A binder for this site on the (S)-2-haloacid dehalogenase of Alphaproteobacteria faces a mixed chemical problem. The surface consists largely of loops, where nonpolar side chains lie among positively charged arginines and backbone groups that are costly to bury without a hydrogen-bonding partner. All structures and outcomes described here come from computation rather than measurement.

The target sequence is: MIPNTILFDAYGTLLDVSGPGRRLAEKYGDIANDIGARVRILQITYSWHSSMMGRYAPFFDLTRHAVNVAMAEHGFQHEAFLEEFMEGFAQIEAFPDVAETLVLLKEQGINPVILSNGEKRYLERAFSHAGLMEQLSDIITVEEIRIFKPTMDVYRHAQEKCLVRGFVSSNPWDVTGASTFGFRTFWLNRQNRVFDGLAKPDDYSMIRSLKDILHHMANS

The starting design, a helical minibinder of 64 residues, is: MEFSPRAKEAYRLIQELKAALGDPGEAERLRERIIDLLQRIQRSARTKSGRRALWALVDEFFAI

This is the structural model for those sequences.
């Protein structure tokens, strides 16, 4: 059991999900960004459908299907693109503010732990590539329970492993799930977007940058 | 508002820990007891007021 834990979502919160499309746009043009944006919508939607149907598939398999669908939707037929996108997603980069924030949290005795829809092996690869593995106290994934966020089972799975002090996600649907479960929840809104989830404003705290979490923990 | 028996006990143990900081062995035993009790409260808290009481206890404990 890990005490003094802040749980972090990975994809879209610490790991830059726009990166694979942006990298491929250098080779294929702006259509790669459009495909990437559509993939993000589809992979999330498929994770919800998968859980509603009781038909678990690994998140990377859902992502692969999303790339195929997005390519077809855009009339885009380049054999190498699929594997190039999937490799870029496997080696996805962290946002620039992550490394410093994790160091500062660890210095204050706070244990950063990942809670993700992804697979542990791919998350370990991404965080190792980013030089962040030593800053993480654990990586908790849905693989062990074979059901995706925002089902309560996912948040309960993390609660069984950690004494949770906070939960941070950039995704309003994940913020909604975590707050519904009962976590002290922070919505990371780097891009000043409207909250499009079902949680009420009283159910979460908005933070504009990842480091803002330190202000909420220091003032306790 | 009426705190649960576990929340009241956690509060008492936290006050005991503050008073015991000069005794490292006693402080460590109290920390272990408090963590276990806070985790039990975490699993059972269902109401908004119960969850907020938990957050306050957790914040106070880790500020020590």
């Amino acid at each position: 059991m890990i005490p003094n834990t802040i749980l972090f979502d990975a994809y879209g919160t610490l790991l830059d999900v726009s990166g694979p499309g942006r990298r491929l746009a250098e080779k294929y043009g702006d259509i790669a960004n459009d495909i990437g944006a559509r993939v993000r919508i589809l992979q999330i939607t498929y994770s919800w459908h998968s859980s509603m149907m009781g038909r678990y598939a690994p998140f990377f398999d859902l992502t692969r299907h999303a790339v195929n669908v997005a390519m077809a939707e855009h009339g885009f037929q380049h054999e190498a693109f699929l594997e190039e996108f999937m490799e870029g997603f496997a080696q996805i980069e962290a946002f620039p503010d992550v490394a410093e924030t994790l160091v500062l949290l660890k210095e204050q005795g706070i244990n950063p732990v990942i809670l993700s829809n992804g697979e542990k092996r791919y998350l370990e690869r991404a965080f190792s590539h980013a030089g962040l593995m030593e800053q993480l106290s654990d990586i908790i994934t849905v693989e062990e329970i074979r059901i995706f966020k925002p089902t309560m089972d996912v948040y309960r799975h993390a609660q069984e492993k950690c004494l949770v002090r906070g939960f941070v996600s950039s995704n309003p649907w994940d913020v909604t799930g975590a707050s519904t479960f009962g976590f002290r929840t922070f919505w990371l809104n780097r891009q000043n977007r409207v909250f499009d989830g079902l949680a009420k404003p009283d159910d979460y705290s908005m933070i504009r940058s990842l480091k803002d979490i330190l202000h909420h923990m220091a003032n306790s | 508002m009426e705190f649960s028996p576990r929340a009241k006990e956690a509060y008492r143990l936290i006050q005991e820990l503050k008073a015991a900081l000069g005794d490292p062995g006693e402080a460590e035993r109290l920390r272990e007891r408090i963590i276990d009790l806070l985790q039990r409260i975490q699993r059972s808290a269902r109401t908004k007021s119960g969850r907020r009481a938990l957050w306050a206890l957790v914040d106070e404990f880790f500020a020590i």

The binder meets the target through helices 2 and 3. Each trial mutates the reference, meaning the best design so far, and is judged against it.

In the first trial, R43G/D59F/F62V greatly weakens the predicted association relative to the starting reference. Binder R43 on helix 2 only grazes the target, but on helix 3, D59 forms salt bridges with target R165 and R184, while F62 rests against target P3, N4, L163 and R165. The variant cannot be placed reliably. Losing the charge and the ring at these positions could explain this, as could a helix loosened by glycine.

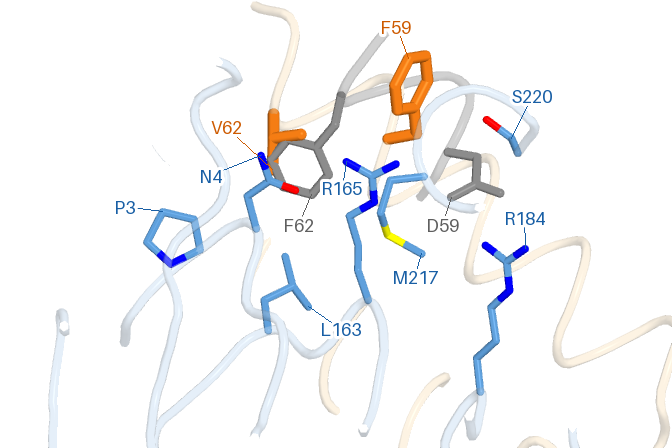
D59F and F62V near target L163, R165 and R184, with old side chains in gray, new ones in orange and target residues in blue. These views use one predicted model apiece and draw its polar contacts as dashes; only those that persist from model to model count as bonds in the text.

As I read the prediction, R43K/W55Y is a gain for binding. K43 settles against target Q159, which the arginine only brushed. On helix 3, W55 lay against target F183 and R184; tyrosine keeps those contacts, reaches R165 and hydrogen-bonds to the backbone of G182 and R184. An aromatic ring bearing a hydroxyl plausibly suits this loop, although neither mutation is tested alone and neighbouring contacts also change. The variant becomes the reference.

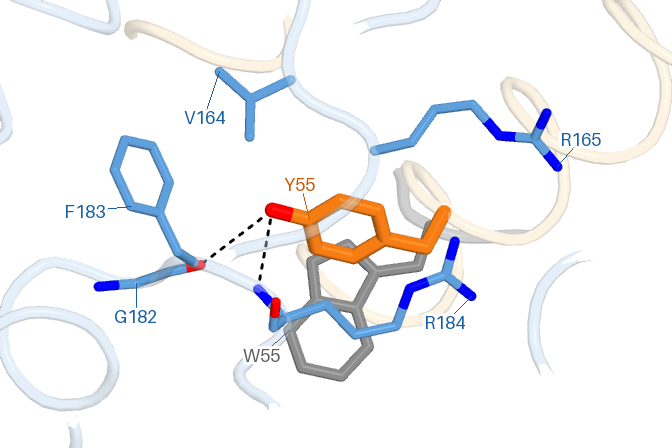
W55Y beside target R165, G182, F183 and R184.

When I35L/L38Y is applied, binding is expected to weaken sharply. On helix 2 of the reference, I35 touches target M1 and P3, and L38 touches target L163. No dependable arrangement emerges for the variant, perhaps because these nonpolar contacts accommodate neither altered branching nor a bulky, more polar tyrosine easily.

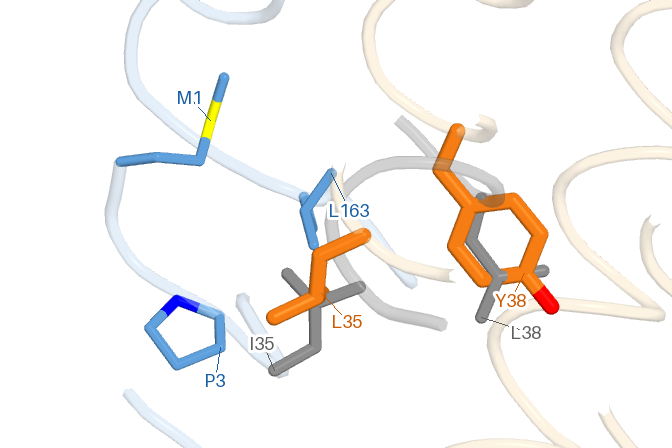
I35L/L38Y near target M1, P3 and L163.

Relative to the reference, A7E/Q39L strengthens the modelled association. Position 7, on helix 1, has no lasting target contact before or after. On helix 2, L39 keeps the glutamine's contact with target M1 and adds target L163, while binder I35 largely loses its hold on target M1 and P3. Matching leucine to nonpolar partners is the likelier explanation, though A7E may contribute. Both mutations are carried forward.

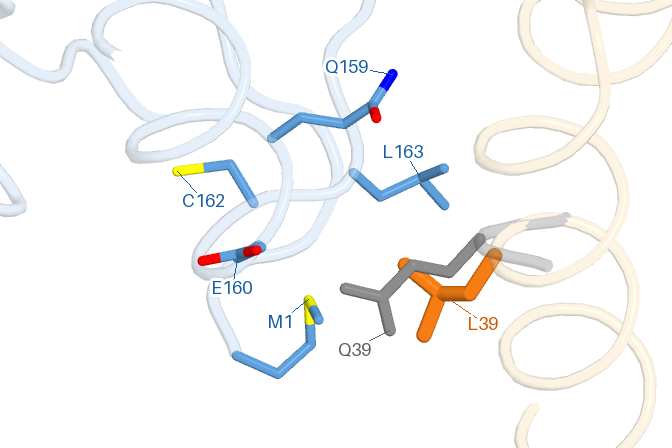
Q39L beside target M1 and L163.

In my reading, L39K/Y55D/D59E is a large predicted loss for binding. It puts a charge where L39 met target M1 and L163, removes the tyrosine that bonded to the target backbone, and lengthens the acid paired with target R165 and R184. With no credible model of the new complex, these possible costs cannot be separated.

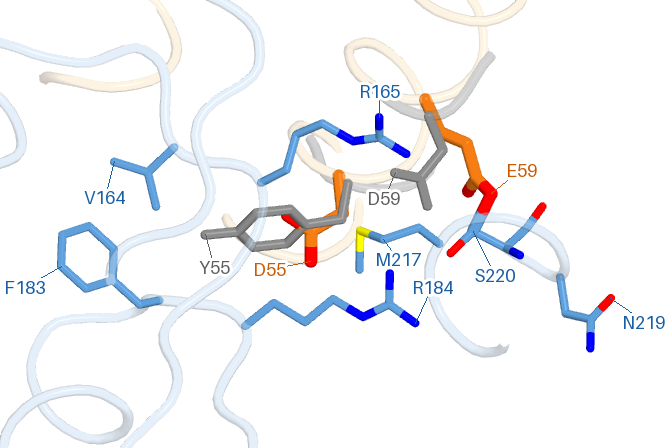
Y55D and D59E near target R165, F183 and R184.

With L37R/G50S/V58A applied, binding is predicted to strengthen. Positions 37 on helix 2 and 50 on helix 3 make no sustained target contact in either form. V58 leaned on target R165, which the smaller alanine scarcely reaches, and binder F62 loses touch with target P3. The contacts do not explain the improvement. All three mutations enter the reference.

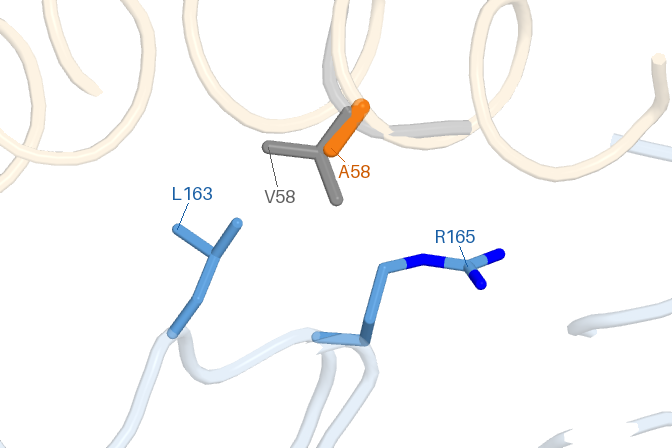
V58A near target L163 and R165.

Compared with this new reference, R51T/D59M weakens the computed association severely. R51, on helix 3, hydrogen-bonds to the backbone of target F181 and lies against G182, a reach that threonine probably lacks. Uncharged methionine, meanwhile, cannot replace the salt bridges of D59. The variant finds no well-defined position on the target.

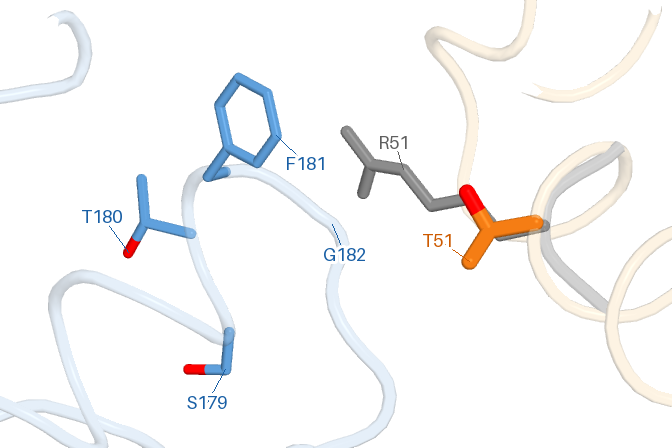
R51T near target F181 and G182, with the variant laid onto the earlier design's pose.

I take A58E/F62K to be a major loss for modelled binding. Although glutamate might in principle pair with target R165, which A58 hardly touches, no trustworthy complex supports this. Lysine replaces the ring lying on target N4, L163 and R165, and would bring a positive charge close to that arginine.

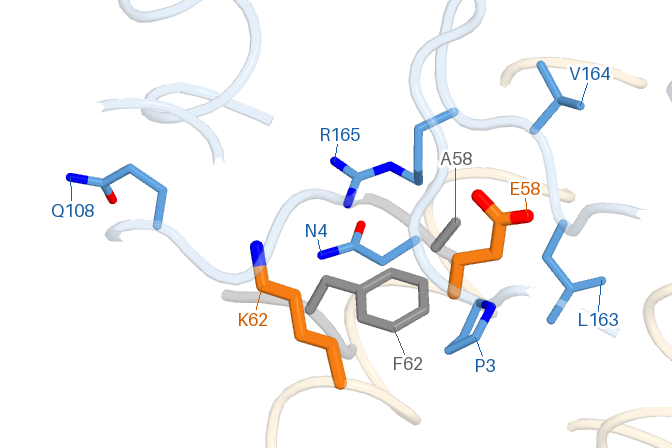
A58E/F62K near target N4, L163 and R165.

When Q42M/F62Q is introduced, predicted binding falls steeply. Q42, on helix 2, hydrogen-bonds to the backbone of target Q159, C162 and V164, and methionine offers similar length without the amide. Glutamine at 62 also gives up the aromatic surface against target L163. Either change could account for the lack of a reliable bound structure.

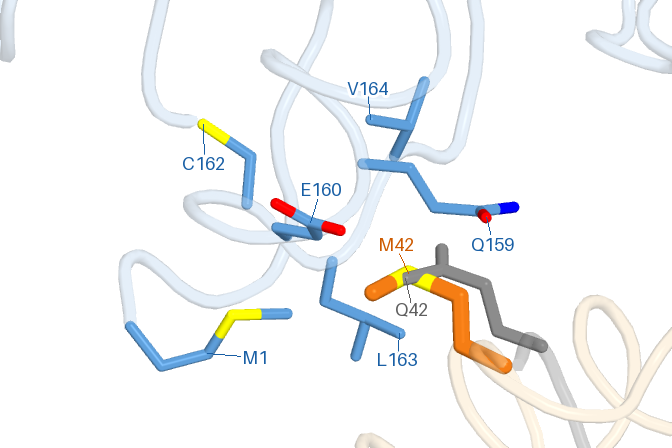
Q42M beside target Q159, C162, L163 and V164.

Against the reference, Y55N/D59Y greatly weakens the predicted association. Asparagine is probably too short to reproduce the bonds from Y55 to target G182 and R184, and tyrosine at 59 offers no negative charge to the target's arginines. The placement of the variant is uncertain, but moving the ring along helix 3 appears not to compensate.

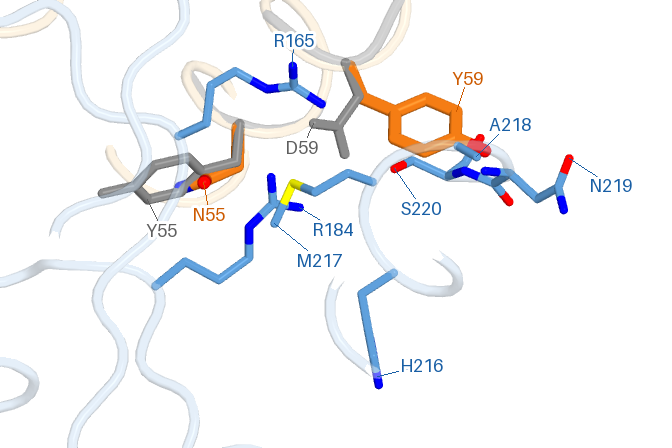
Y55N/D59Y near target R165 and R184, with the variant superposed on the earlier design's pose.

To my eye, I35M/Q42H/F62N is a heavy loss for computed binding. I35 now only skims target P3 and L163, so suspicion falls more on the other mutations. A rigid histidine may miss the target backbone groups reached by Q42, and asparagine lacks the broad nonpolar face of F62. New contacts cannot be assigned with confidence.

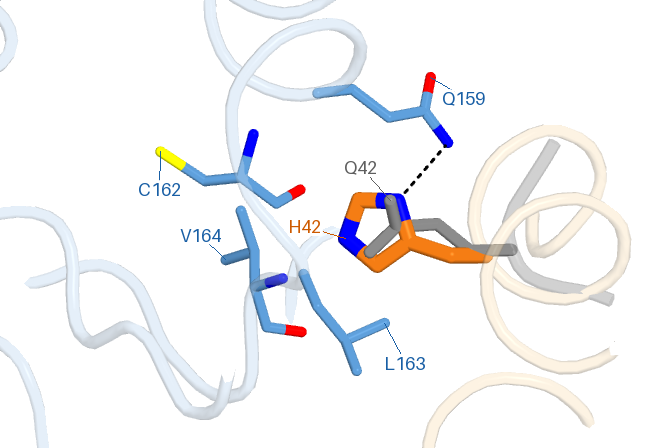
Q42H near target Q159, C162, L163 and V164.

Once L39R/Q42A is applied, binding is expected to be far weaker. Arginine brings charge to the position facing target M1 and L163, while alanine removes the amide that engaged the adjacent target backbone. Helix 2 may thus lose nonpolar and polar support together, and no convincing complex results.

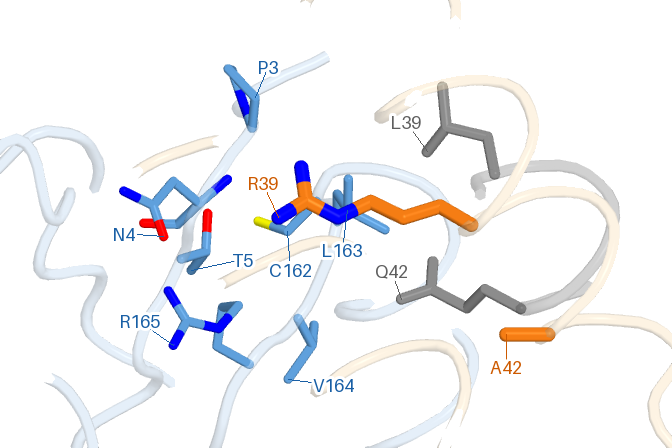
L39R/Q42A near target C162, L163 and V164, with the variant laid onto the earlier design's pose.

Relative to the reference, L38F/L39Q weakens the modelled association by a wide margin. Yet F38 still meets target L163, and Q39 still meets target M1 and L163, so the contacts alone do not explain the result. The bulkier ring may fit less well, and the return to glutamine may surrender the nonpolar match proposed for Q39L.

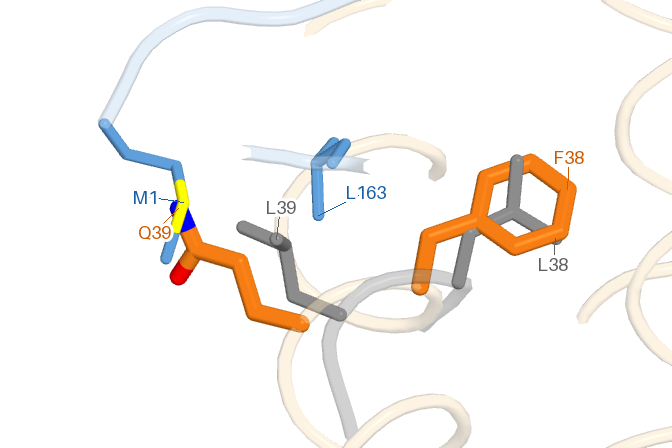
L38F/L39Q beside target M1 and L163.

As I see it, Q42V/F62S is a large predicted loss for binding. The valine side chain cannot hydrogen-bond to target Q159, C162 or V164 as glutamine did, and serine would leave much of the target surface beneath F62 uncovered. Both explanations remain inferences, since the variant has no settled binding geometry.

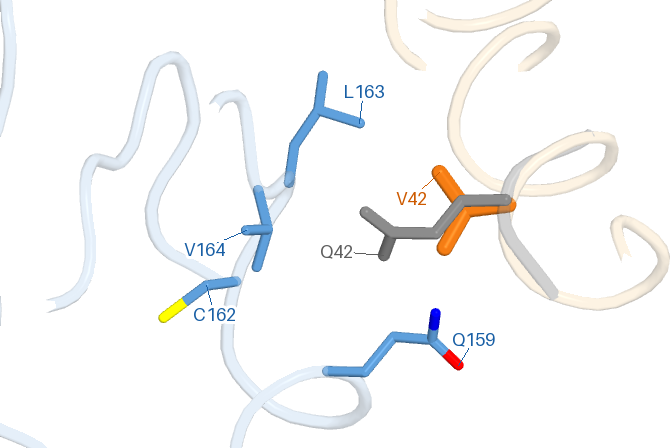
Q42V near target Q159, C162 and V164, with the variant superposed on the earlier design's pose.

With Q42R/Y55D in place, binding is predicted to weaken greatly. The binder shifts, and R42 lies against target R184, away from the backbone that Q42 engaged. D55 forms a salt bridge with the same arginine but lacks the tyrosine's backbone bonds. Binder L39 also loses target L163, and binder R51 its bond to target F181. The new charge pair apparently cannot repay these losses.

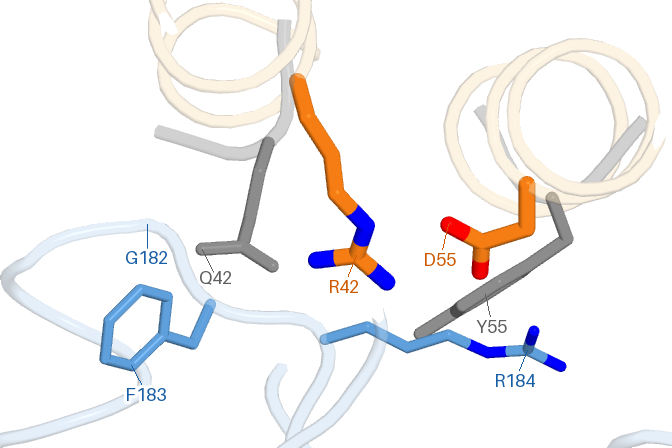
Q42R/Y55D near target G182, F183 and R184, with the old binder laid onto the new pose.

Compared with the reference, L38A/D59E/F62N leaves the computed association far weaker. L38 and F62 both cover target L163, and their smaller replacements would offer it less nonpolar surface. Glutamate preserves the charge of D59 but may sit differently between target R165 and R184. No reliable structure is available to distinguish these effects.

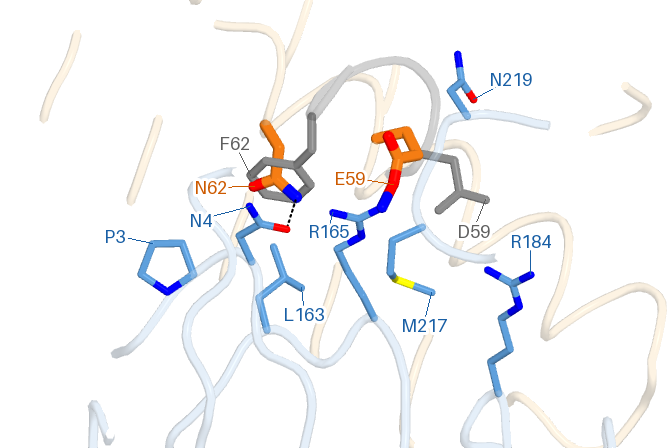
D59E and F62N near target N4, L163, R165 and R184.

The best design overall is the reference established in the sixth trial. It carries A7E/L37R/Q39L/R43K/G50S/W55Y/V58A, has a confidently modelled interface and is predicted to bind far better than the start.

Its sequence is: MEFSPREKEAYRLIQELKAALGDPGEAERLRERIIDRLLRIQKSARTKSSRRALYALADEFFAI

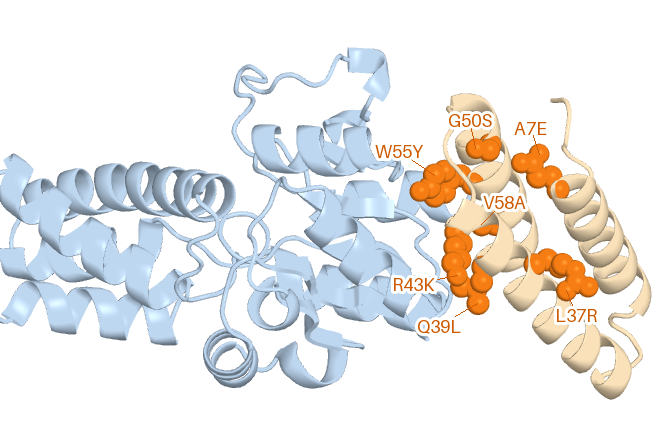
The final complex, with the target in pale blue, the binder in pale orange and side chains that differ from the start as orange spheres.

The predictions favor a binder that covers the target's nonpolar patch while satisfying the nearby backbone and arginines. On helix 2, this means leucines at 38 and 39 against target L163, the latter also reaching M1, and a glutamine amide at 42 for the backbone of target Q159, C162 and V164. On helix 3, they favor a long hydrogen-bond donor, arginine, at 51 for target F181; tyrosine at 55 for the target loop from G182 to R184; aspartate at 59 for target R165 and R184; and phenylalanine at 62 over target N4, L163 and R165.

Because every trial combines mutations, these individual preferences are inferred. The combinations to avoid, on the predictions, are those that put aromatic bulk or alanine at 38, make 39 polar or charged, replace the amide at 42, shorten 51, remove the ring at 55 or 62, or exchange the aspartate at 59.